Engineer: The target is a DUF2750 domain-containing protein from Flavobacteriaceae.

Target sequence: MFQDFITLKTRHLRFVKTVSDSEIVYGLKSKNGYATSSSTQYEDDVGKPIGMICFWAEKVRAKSCAKDDWKKYKVSEIPLAEFMENWCIGMANDGLLIGTQFDQNLLGHEVEPLDLILELTSELKSIEKDLNFKKFNGIADLEKQVKEINE

Starting minibinder: SSRRFFREREPNFEFIEDSINEILELFEKAKALAEEKGDEDFEEFLREVEEEYREKVEEGKETSDPEELEQIRRQLNWLIYWLLRVIKRLEN

Backbone model:
Amino acid sequence: MFQDFITLKTRHLRFVKTVSDSEIVYGLKSKNGYATSSSTQYEDDVGKPIGMICFWAEKVRAKSCAKDDWKKYKVSEIPLAEFMENWCIGMANDGLLIGTQFDQNLLGHEVEPLDLILELTSELKSIEKDLNFKKFNGIADLEKQVKEINE
Amino acid sequence: SSRRFFREREPNFEFIEDSINEILELFEKAKALAEEKGDEDFEEFLREVEEEYREKVEEGKETSDPEELEQIRRQLNWLIYWLLRVIKRLEN
């Protein structure tokens, strides 16, 4: 329990497969925006935990986290194409991490947004899917441009 | 400039002792907040995590293996940040 990063990584791999199949990502949204949290593994250059926004593959998992200071948030659906090109790209630009498949004990997986895009493009290719983006010509184009950022 | 890094320190028991008082204070605060909210299941979870933490501290006292000490250091750092996340959630 205390050190169960393998279980959290397994939940994350299921997130990647499930959202690639369903093409739906869930978040927690209020009138003032999406719920935020902070990293347990990474700090910025002044020693503060890096900011994070959480997402889920299943509505029930997202809803289980809508308690305490997150009670005001409601589950919101995000199309996978919008998640990849708007959320992941925007969060990378803002220096934020993505949390996936967090549970009600605040345990979950943390991932770089651009790395998550590449996990998703790899899974989508393996199941022979493409997506319609407003800013990219399919997942191959998105993948190419993301890889060029890391060069 | 990089805005992210892992916390890294030399693996030794002295670091573990330096963390003990901070972790103790964070556990007490988290448990008090969970009790105030009436969240008995989460209170019990906190006590289970605290028991596992105490076992890790004892392991740190008894090993001189640098790889084991570094693993313990990372677990205690994770615990500190997880408790801060818990406290932030329960305070608001």

What is the site like?

Analyst: It is mostly loops, mixing exposed hydrophobic side chains with acidic ones. All structures and shifts in binding here are computed, not measured.

Engineer: What do Q75E, W78R and Y81L do to the binder?

Analyst: The modelled interface deteriorates, leaving no reliable pose. Gln75 lay against target Phe2 and Gln3, Trp78 against target Phe2, Phe5, Thr40 and Leu107, and Tyr81 hydrogen-bonded to target Glu43. Losing two aromatics from helix 3 probably costs packing. The starting design remains the parent sequence.

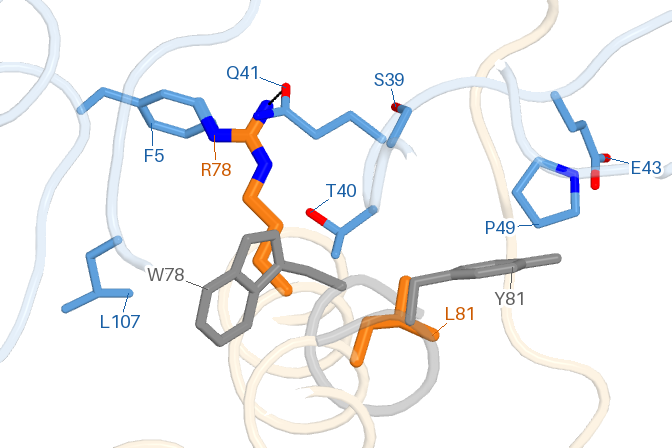
W78R and Y81L near target Thr40, Glu43 and Leu107, with old side chains gray, new ones orange and target residues blue. In every panel, a dashed line is a polar contact in that particular model; a bond that most other predictions lack is treated as absent in the text.

Engineer: And F6Y, R89Y and N92S?

Analyst: The modelled interface deteriorates, and the binder's placement becomes uncertain. Phe6 touched target Tyr42, Asn92 touched target Asp69, and Arg89 made a salt bridge to that aspartate, which tyrosine cannot reproduce.

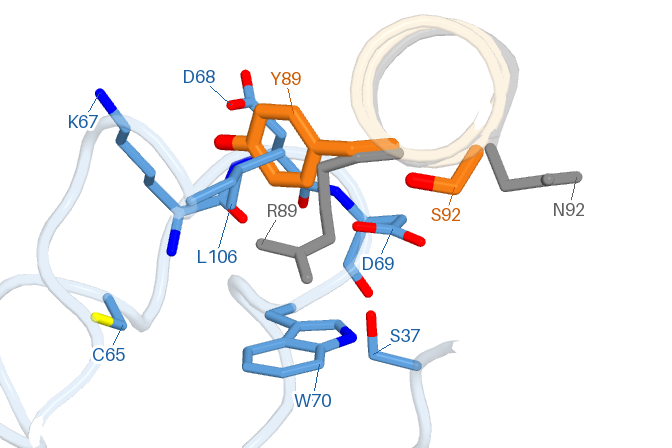
R89Y and N92S overlaid on the earlier pose near target Asp69 and Trp70.

Engineer: What about S2E?

Analyst: The modelled interface is essentially unchanged. Ser2, in the N-terminal loop, only grazed target Asp45, and glutamate finds no lasting partner, although binder Arg4 now meets Asp45. The change is not kept.

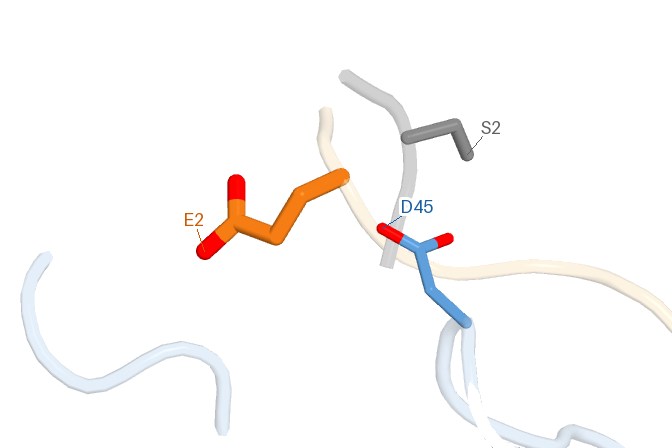
S2E with target Asp45.

Engineer: How do V49L, R85H and L90S fare?

Analyst: The modelled interface deteriorates, with no dependable pose. Val49 and Leu90 hardly reached the target, but Arg85 in helix 3 hydrogen-bonded to the backbone of target Ser38 and Leu106 and paired with target Glu110. Histidine is shorter and mostly neutral, making it the likeliest cause.

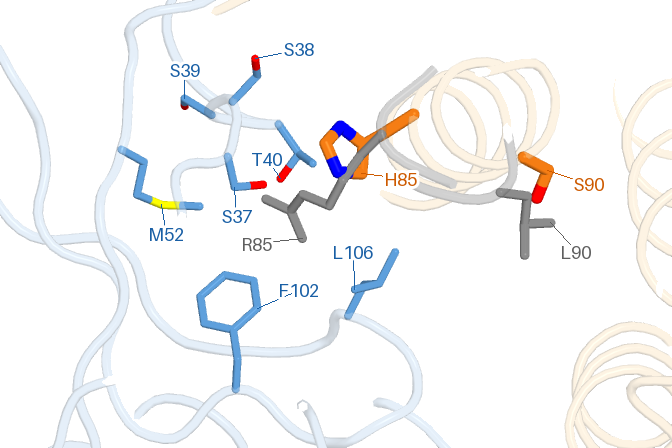
R85H and L90S with target Ser38, Phe102 and Leu106.

Engineer: Take Y81H, W82L and R89F.

Analyst: The modelled interface deteriorates and the pose is unresolved. Leucine cannot repeat Trp82's hydrogen bond to the target Asn105 backbone, nor phenylalanine Arg89's salt bridge. Tyr81's contacts are also at stake, so blame cannot be divided.

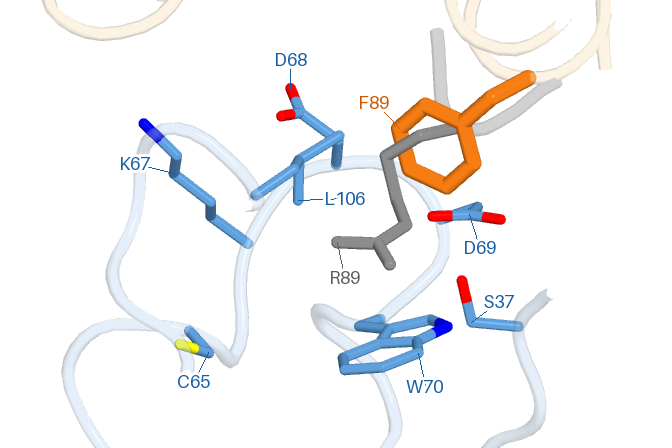
R89F overlaid on the earlier pose near target Asp69, Trp70 and Leu106.

Engineer: What happens with R4T, F6L and N92H?

Analyst: The modelled interface holds level. Arg4's salt bridge to target Glu112 gives way to a backbone hydrogen bond between Thr4 and target Glu43. Leu6 meets target Thr40, Gln41 and Glu43 instead of Tyr42, and His92 stays against target Asp69. The N-terminal loop seems adaptable, but nothing carries forward.

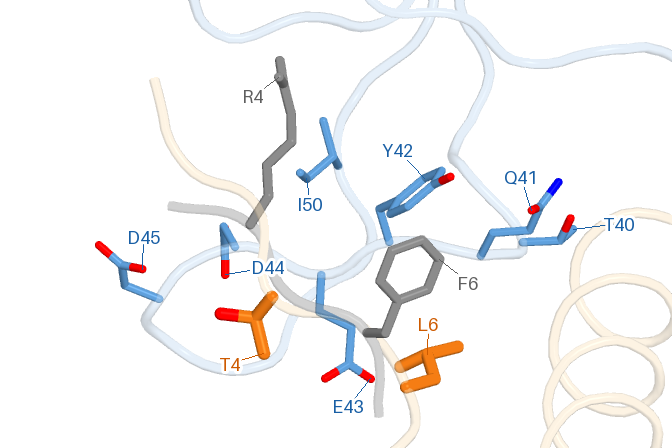
F6L and R4T near target Gln41, Tyr42 and Glu43.

Engineer: And R7K, R89M and N92H?

Analyst: Here the modelled interface deteriorates, without a trustworthy pose. Arg7 only brushed target Glu43, and His92 was tolerated in the previous variant. That points toward position 89, where methionine offers length but no charge for target Asp69.

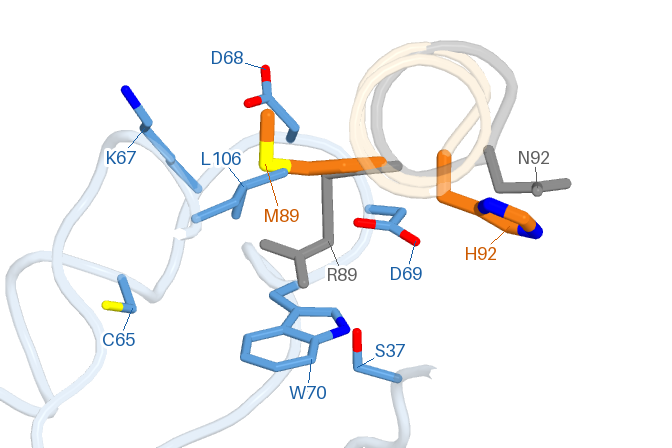
R89M and N92H overlaid on the earlier pose near target Asp68 and Asp69.

Engineer: What about S1N, Q71K and R89Q?

Analyst: The modelled interface deteriorates, and no pose is convincing. Neither Ser1 nor Gln71 had a stable target contact, so suspicion again falls on losing Arg89. A neutral polar side chain may be insufficient beside target Asp68 and Asp69.

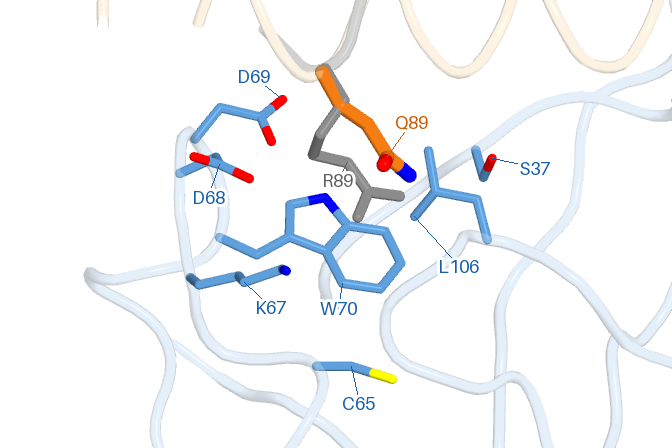
R89Q overlaid on the earlier pose near target Asp68, Asp69 and Trp70.

Engineer: What does W82Y do?

Analyst: The modelled interface improves. Like tryptophan, this helix 3 tyrosine hydrogen-bonds to the target Asn105 backbone and rests on target Leu107, but it also reaches target Leu106. The smaller ring apparently fits this loop better while still supplying a donor. This becomes the parent sequence.

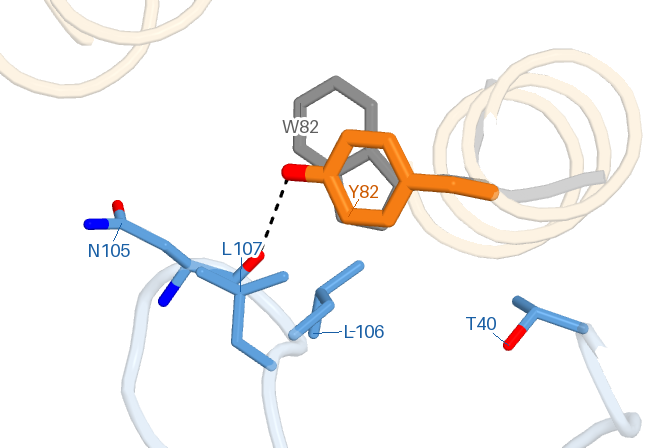
W82Y with target Asn105, Leu106 and Leu107.

Engineer: How about F5I, R7W and F42I?

Analyst: The modelled interface deteriorates sharply, leaving the placement unclear. Phe5 had no regular partner, but in this parent Arg7 made a salt bridge with target Glu43, and Phe42 in helix 2 leaned on target Asn105. Either loss could contribute.

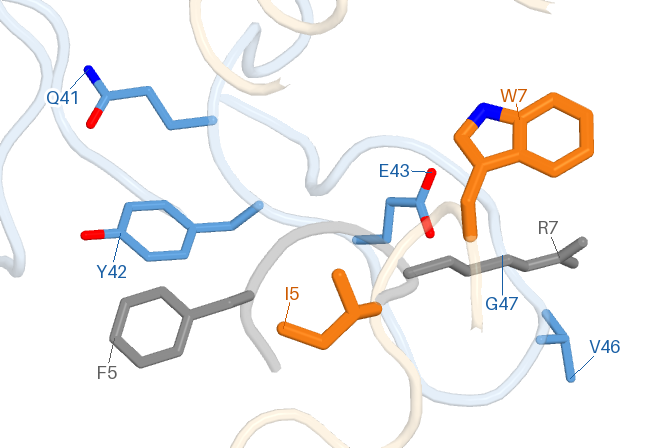
R7W and F5I overlaid on the earlier pose near target Tyr42 and Glu43.

Engineer: And L79K?

Analyst: The modelled interface deteriorates greatly, with no credible pose. Leu79 in helix 3 sat against target Phe2. Lysine probably puts a charge into a hydrophobic spot, and might also disturb the binder's own packing.

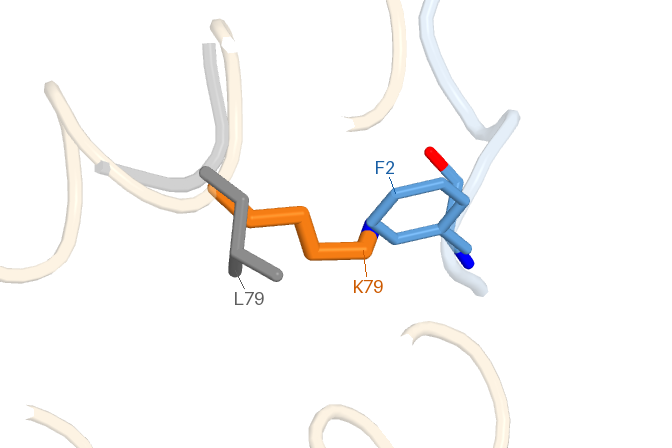
L79K overlaid on the earlier pose beside target Phe2.

Engineer: What comes of Q75R, L79A and R89A?

Analyst: A large deterioration of the modelled interface, and an undetermined pose. Gln75 and Leu79 both touched target Phe2, while Arg89 lay along target Trp70 and Leu106. The two alanines plausibly remove packing at separate patches.

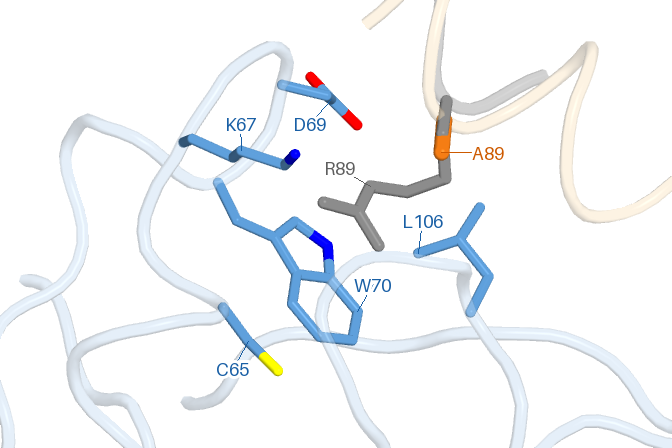
R89A overlaid on the earlier pose near target Trp70 and Leu106.

Engineer: What about Y81H alone?

Analyst: The modelled interface improves. In this parent Tyr81 touched only target Thr40. Histidine keeps that, adds target Pro49 and hydrogen-bonds to target Glu43, while binder Arg89 gains a bond to the target Cys65 backbone. A compact polar ring seems to suit this spot, which its earlier companions may have masked. Y81H joins W82Y in the parent sequence.

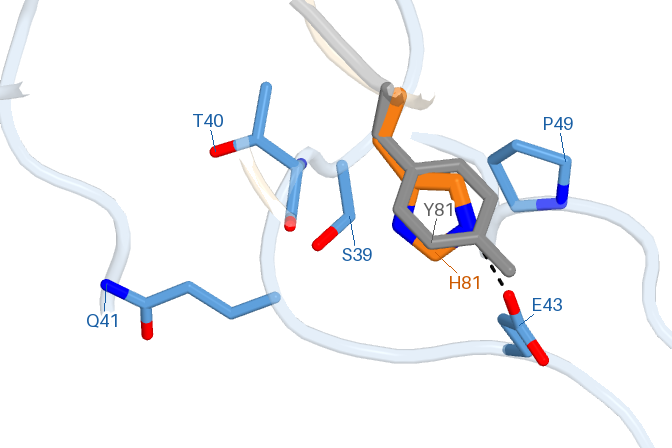
Y81H with target Thr40, Glu43 and Pro49.

Engineer: Consider R7N, F45R and L79R.

Analyst: The modelled interface deteriorates severely, and no pose can be trusted. Phe45 in helix 2 covered target Asn105 and Leu107, where a charge would likely fit poorly. Arg7 only skimmed the target and Leu79 had no consistent contact in this parent, though arginine at 79 echoes the lysine.

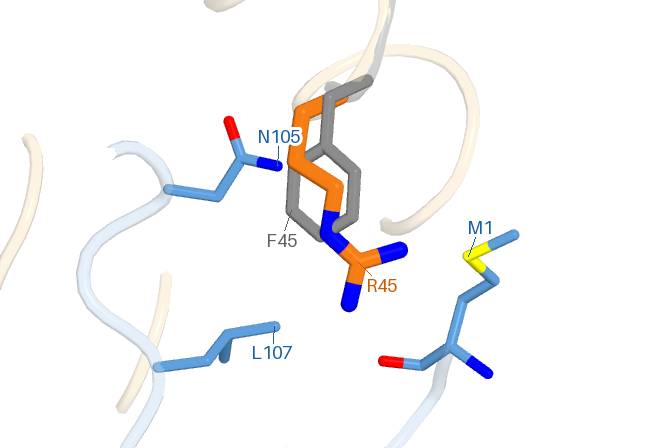
F45R overlaid on the earlier pose near target Met1, Asn105 and Leu107.

Engineer: And F5L, Q75S and L90W?

Analyst: The modelled interface stays about the same. Leu5 settles against target Tyr42, Ser75 grazes target Phe2 as glutamine did, and Trp90 loosens leucine's contact with target Asp68. Binder Lys37 and Arg89 gain salt bridges, but Arg89 nears target Lys67 and binder Tyr82 loses target Leu106. These may cancel, and the parent sequence stands.

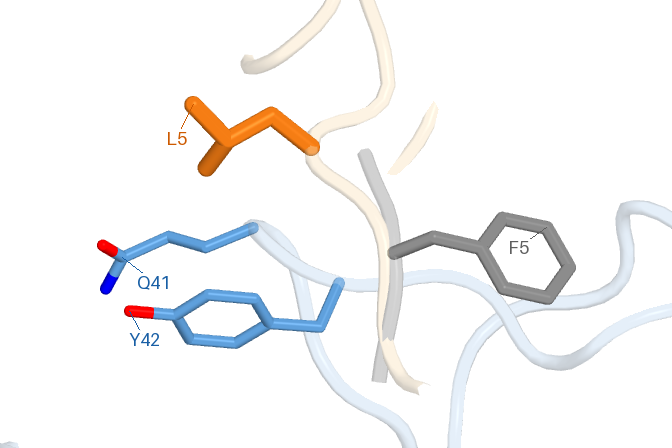
F5L near target Gln41 and Tyr42, with the old binder overlaid on the new pose.

Engineer: What do F6L, D39V and E48R give?

Analyst: The modelled interface deteriorates markedly, with no settled pose. Phe6 touched target Gln41, and Glu48 had no firm partner. Asp39 paired with target Lys67, though close to the like-charged target Asp68. Since F6L was tolerated earlier, losing that pair may matter, but the contacts leave the cause open.

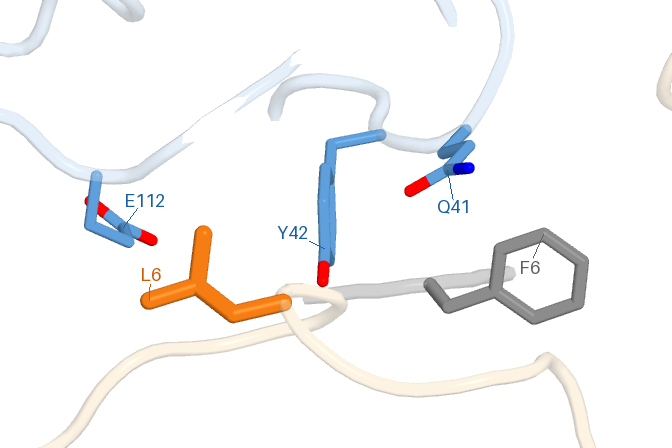
F6L overlaid on the earlier pose near target Gln41, Tyr42 and Glu112.

Engineer: What about E8K, R9F and F42R?

Analyst: The modelled interface improves, and the pose shifts. Loop positions 8 and 9 had no lasting target contacts. Now Lys8 lies against target Tyr42, while Phe9 nestles among target Thr40 to Glu43, Lys48 and Pro49, with a backbone hydrogen bond to Gln41. Arg42 trades phenylalanine's contact with target Asn105 for a salt bridge to target Asp68 and a bond to the target Gln104 backbone, despite target Lys67 nearby.

Binder Phe6 moves onto target Tyr42 and Ile50, while binder Asp39 loses its salt bridge and His81 its hydrogen bond. The added packing and pairing probably outweigh those losses, though no single change can claim the credit. All three are kept.

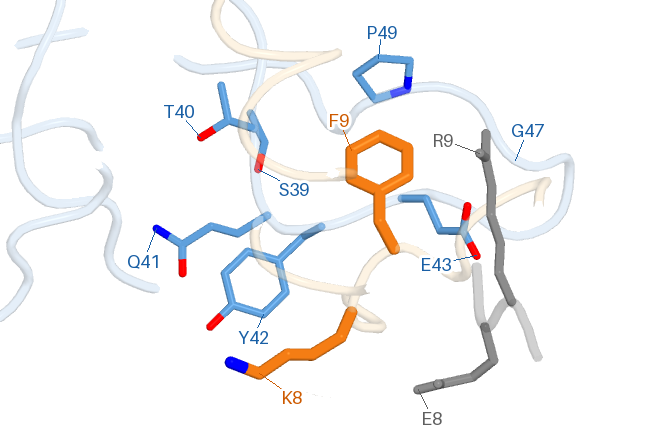
R9F and E8K near target Gln41, Tyr42 and Pro49, with the old binder overlaid on the new pose.

Engineer: Which design comes out best?

Analyst: That one, carrying E8K, R9F, F42R, Y81H and W82Y. Its modelled interface is confidently placed and much improved over the start.

Final sequence: SSRRFFRKFEPNFEFIEDSINEILELFEKAKALAEEKGDEDREEFLREVEEEYREKVEEGKETSDPEELEQIRRQLNWLIHYLLRVIKRLEN

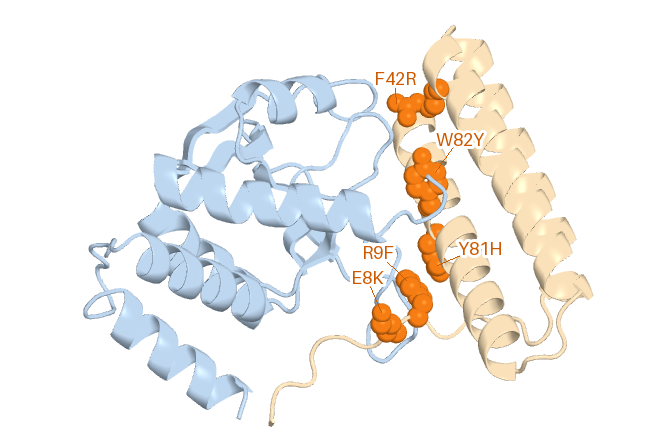
The final complex, with the target pale blue, the binder pale orange and side chains differing from the start as orange spheres.

Engineer: So what does this target want from a binder?

Analyst: The predictions favor hydrophobic cover for target Phe2 and Leu107, supplied by binder Phe45, Trp78 and Leu79. The best-isolated gains are smaller polar rings in helix 3: Tyr82, donating a hydrogen bond to the target Asn105 backbone, and His81 beside target Thr40.

On evidence from combined changes, they also favor long, positive side chains: Arg85 by target Glu110, Arg89 along target Asp69 and Trp70, and Arg42 by target Asp68. The binder's N-terminal loop appears to benefit from aromatics at 6 and 9 around target Tyr42.

They disfavor a positive charge at binder position 79 most directly. Replacing Phe45, Trp78, Arg85 or Arg89 also looks risky, since every variant that does so has a poorer modelled interface.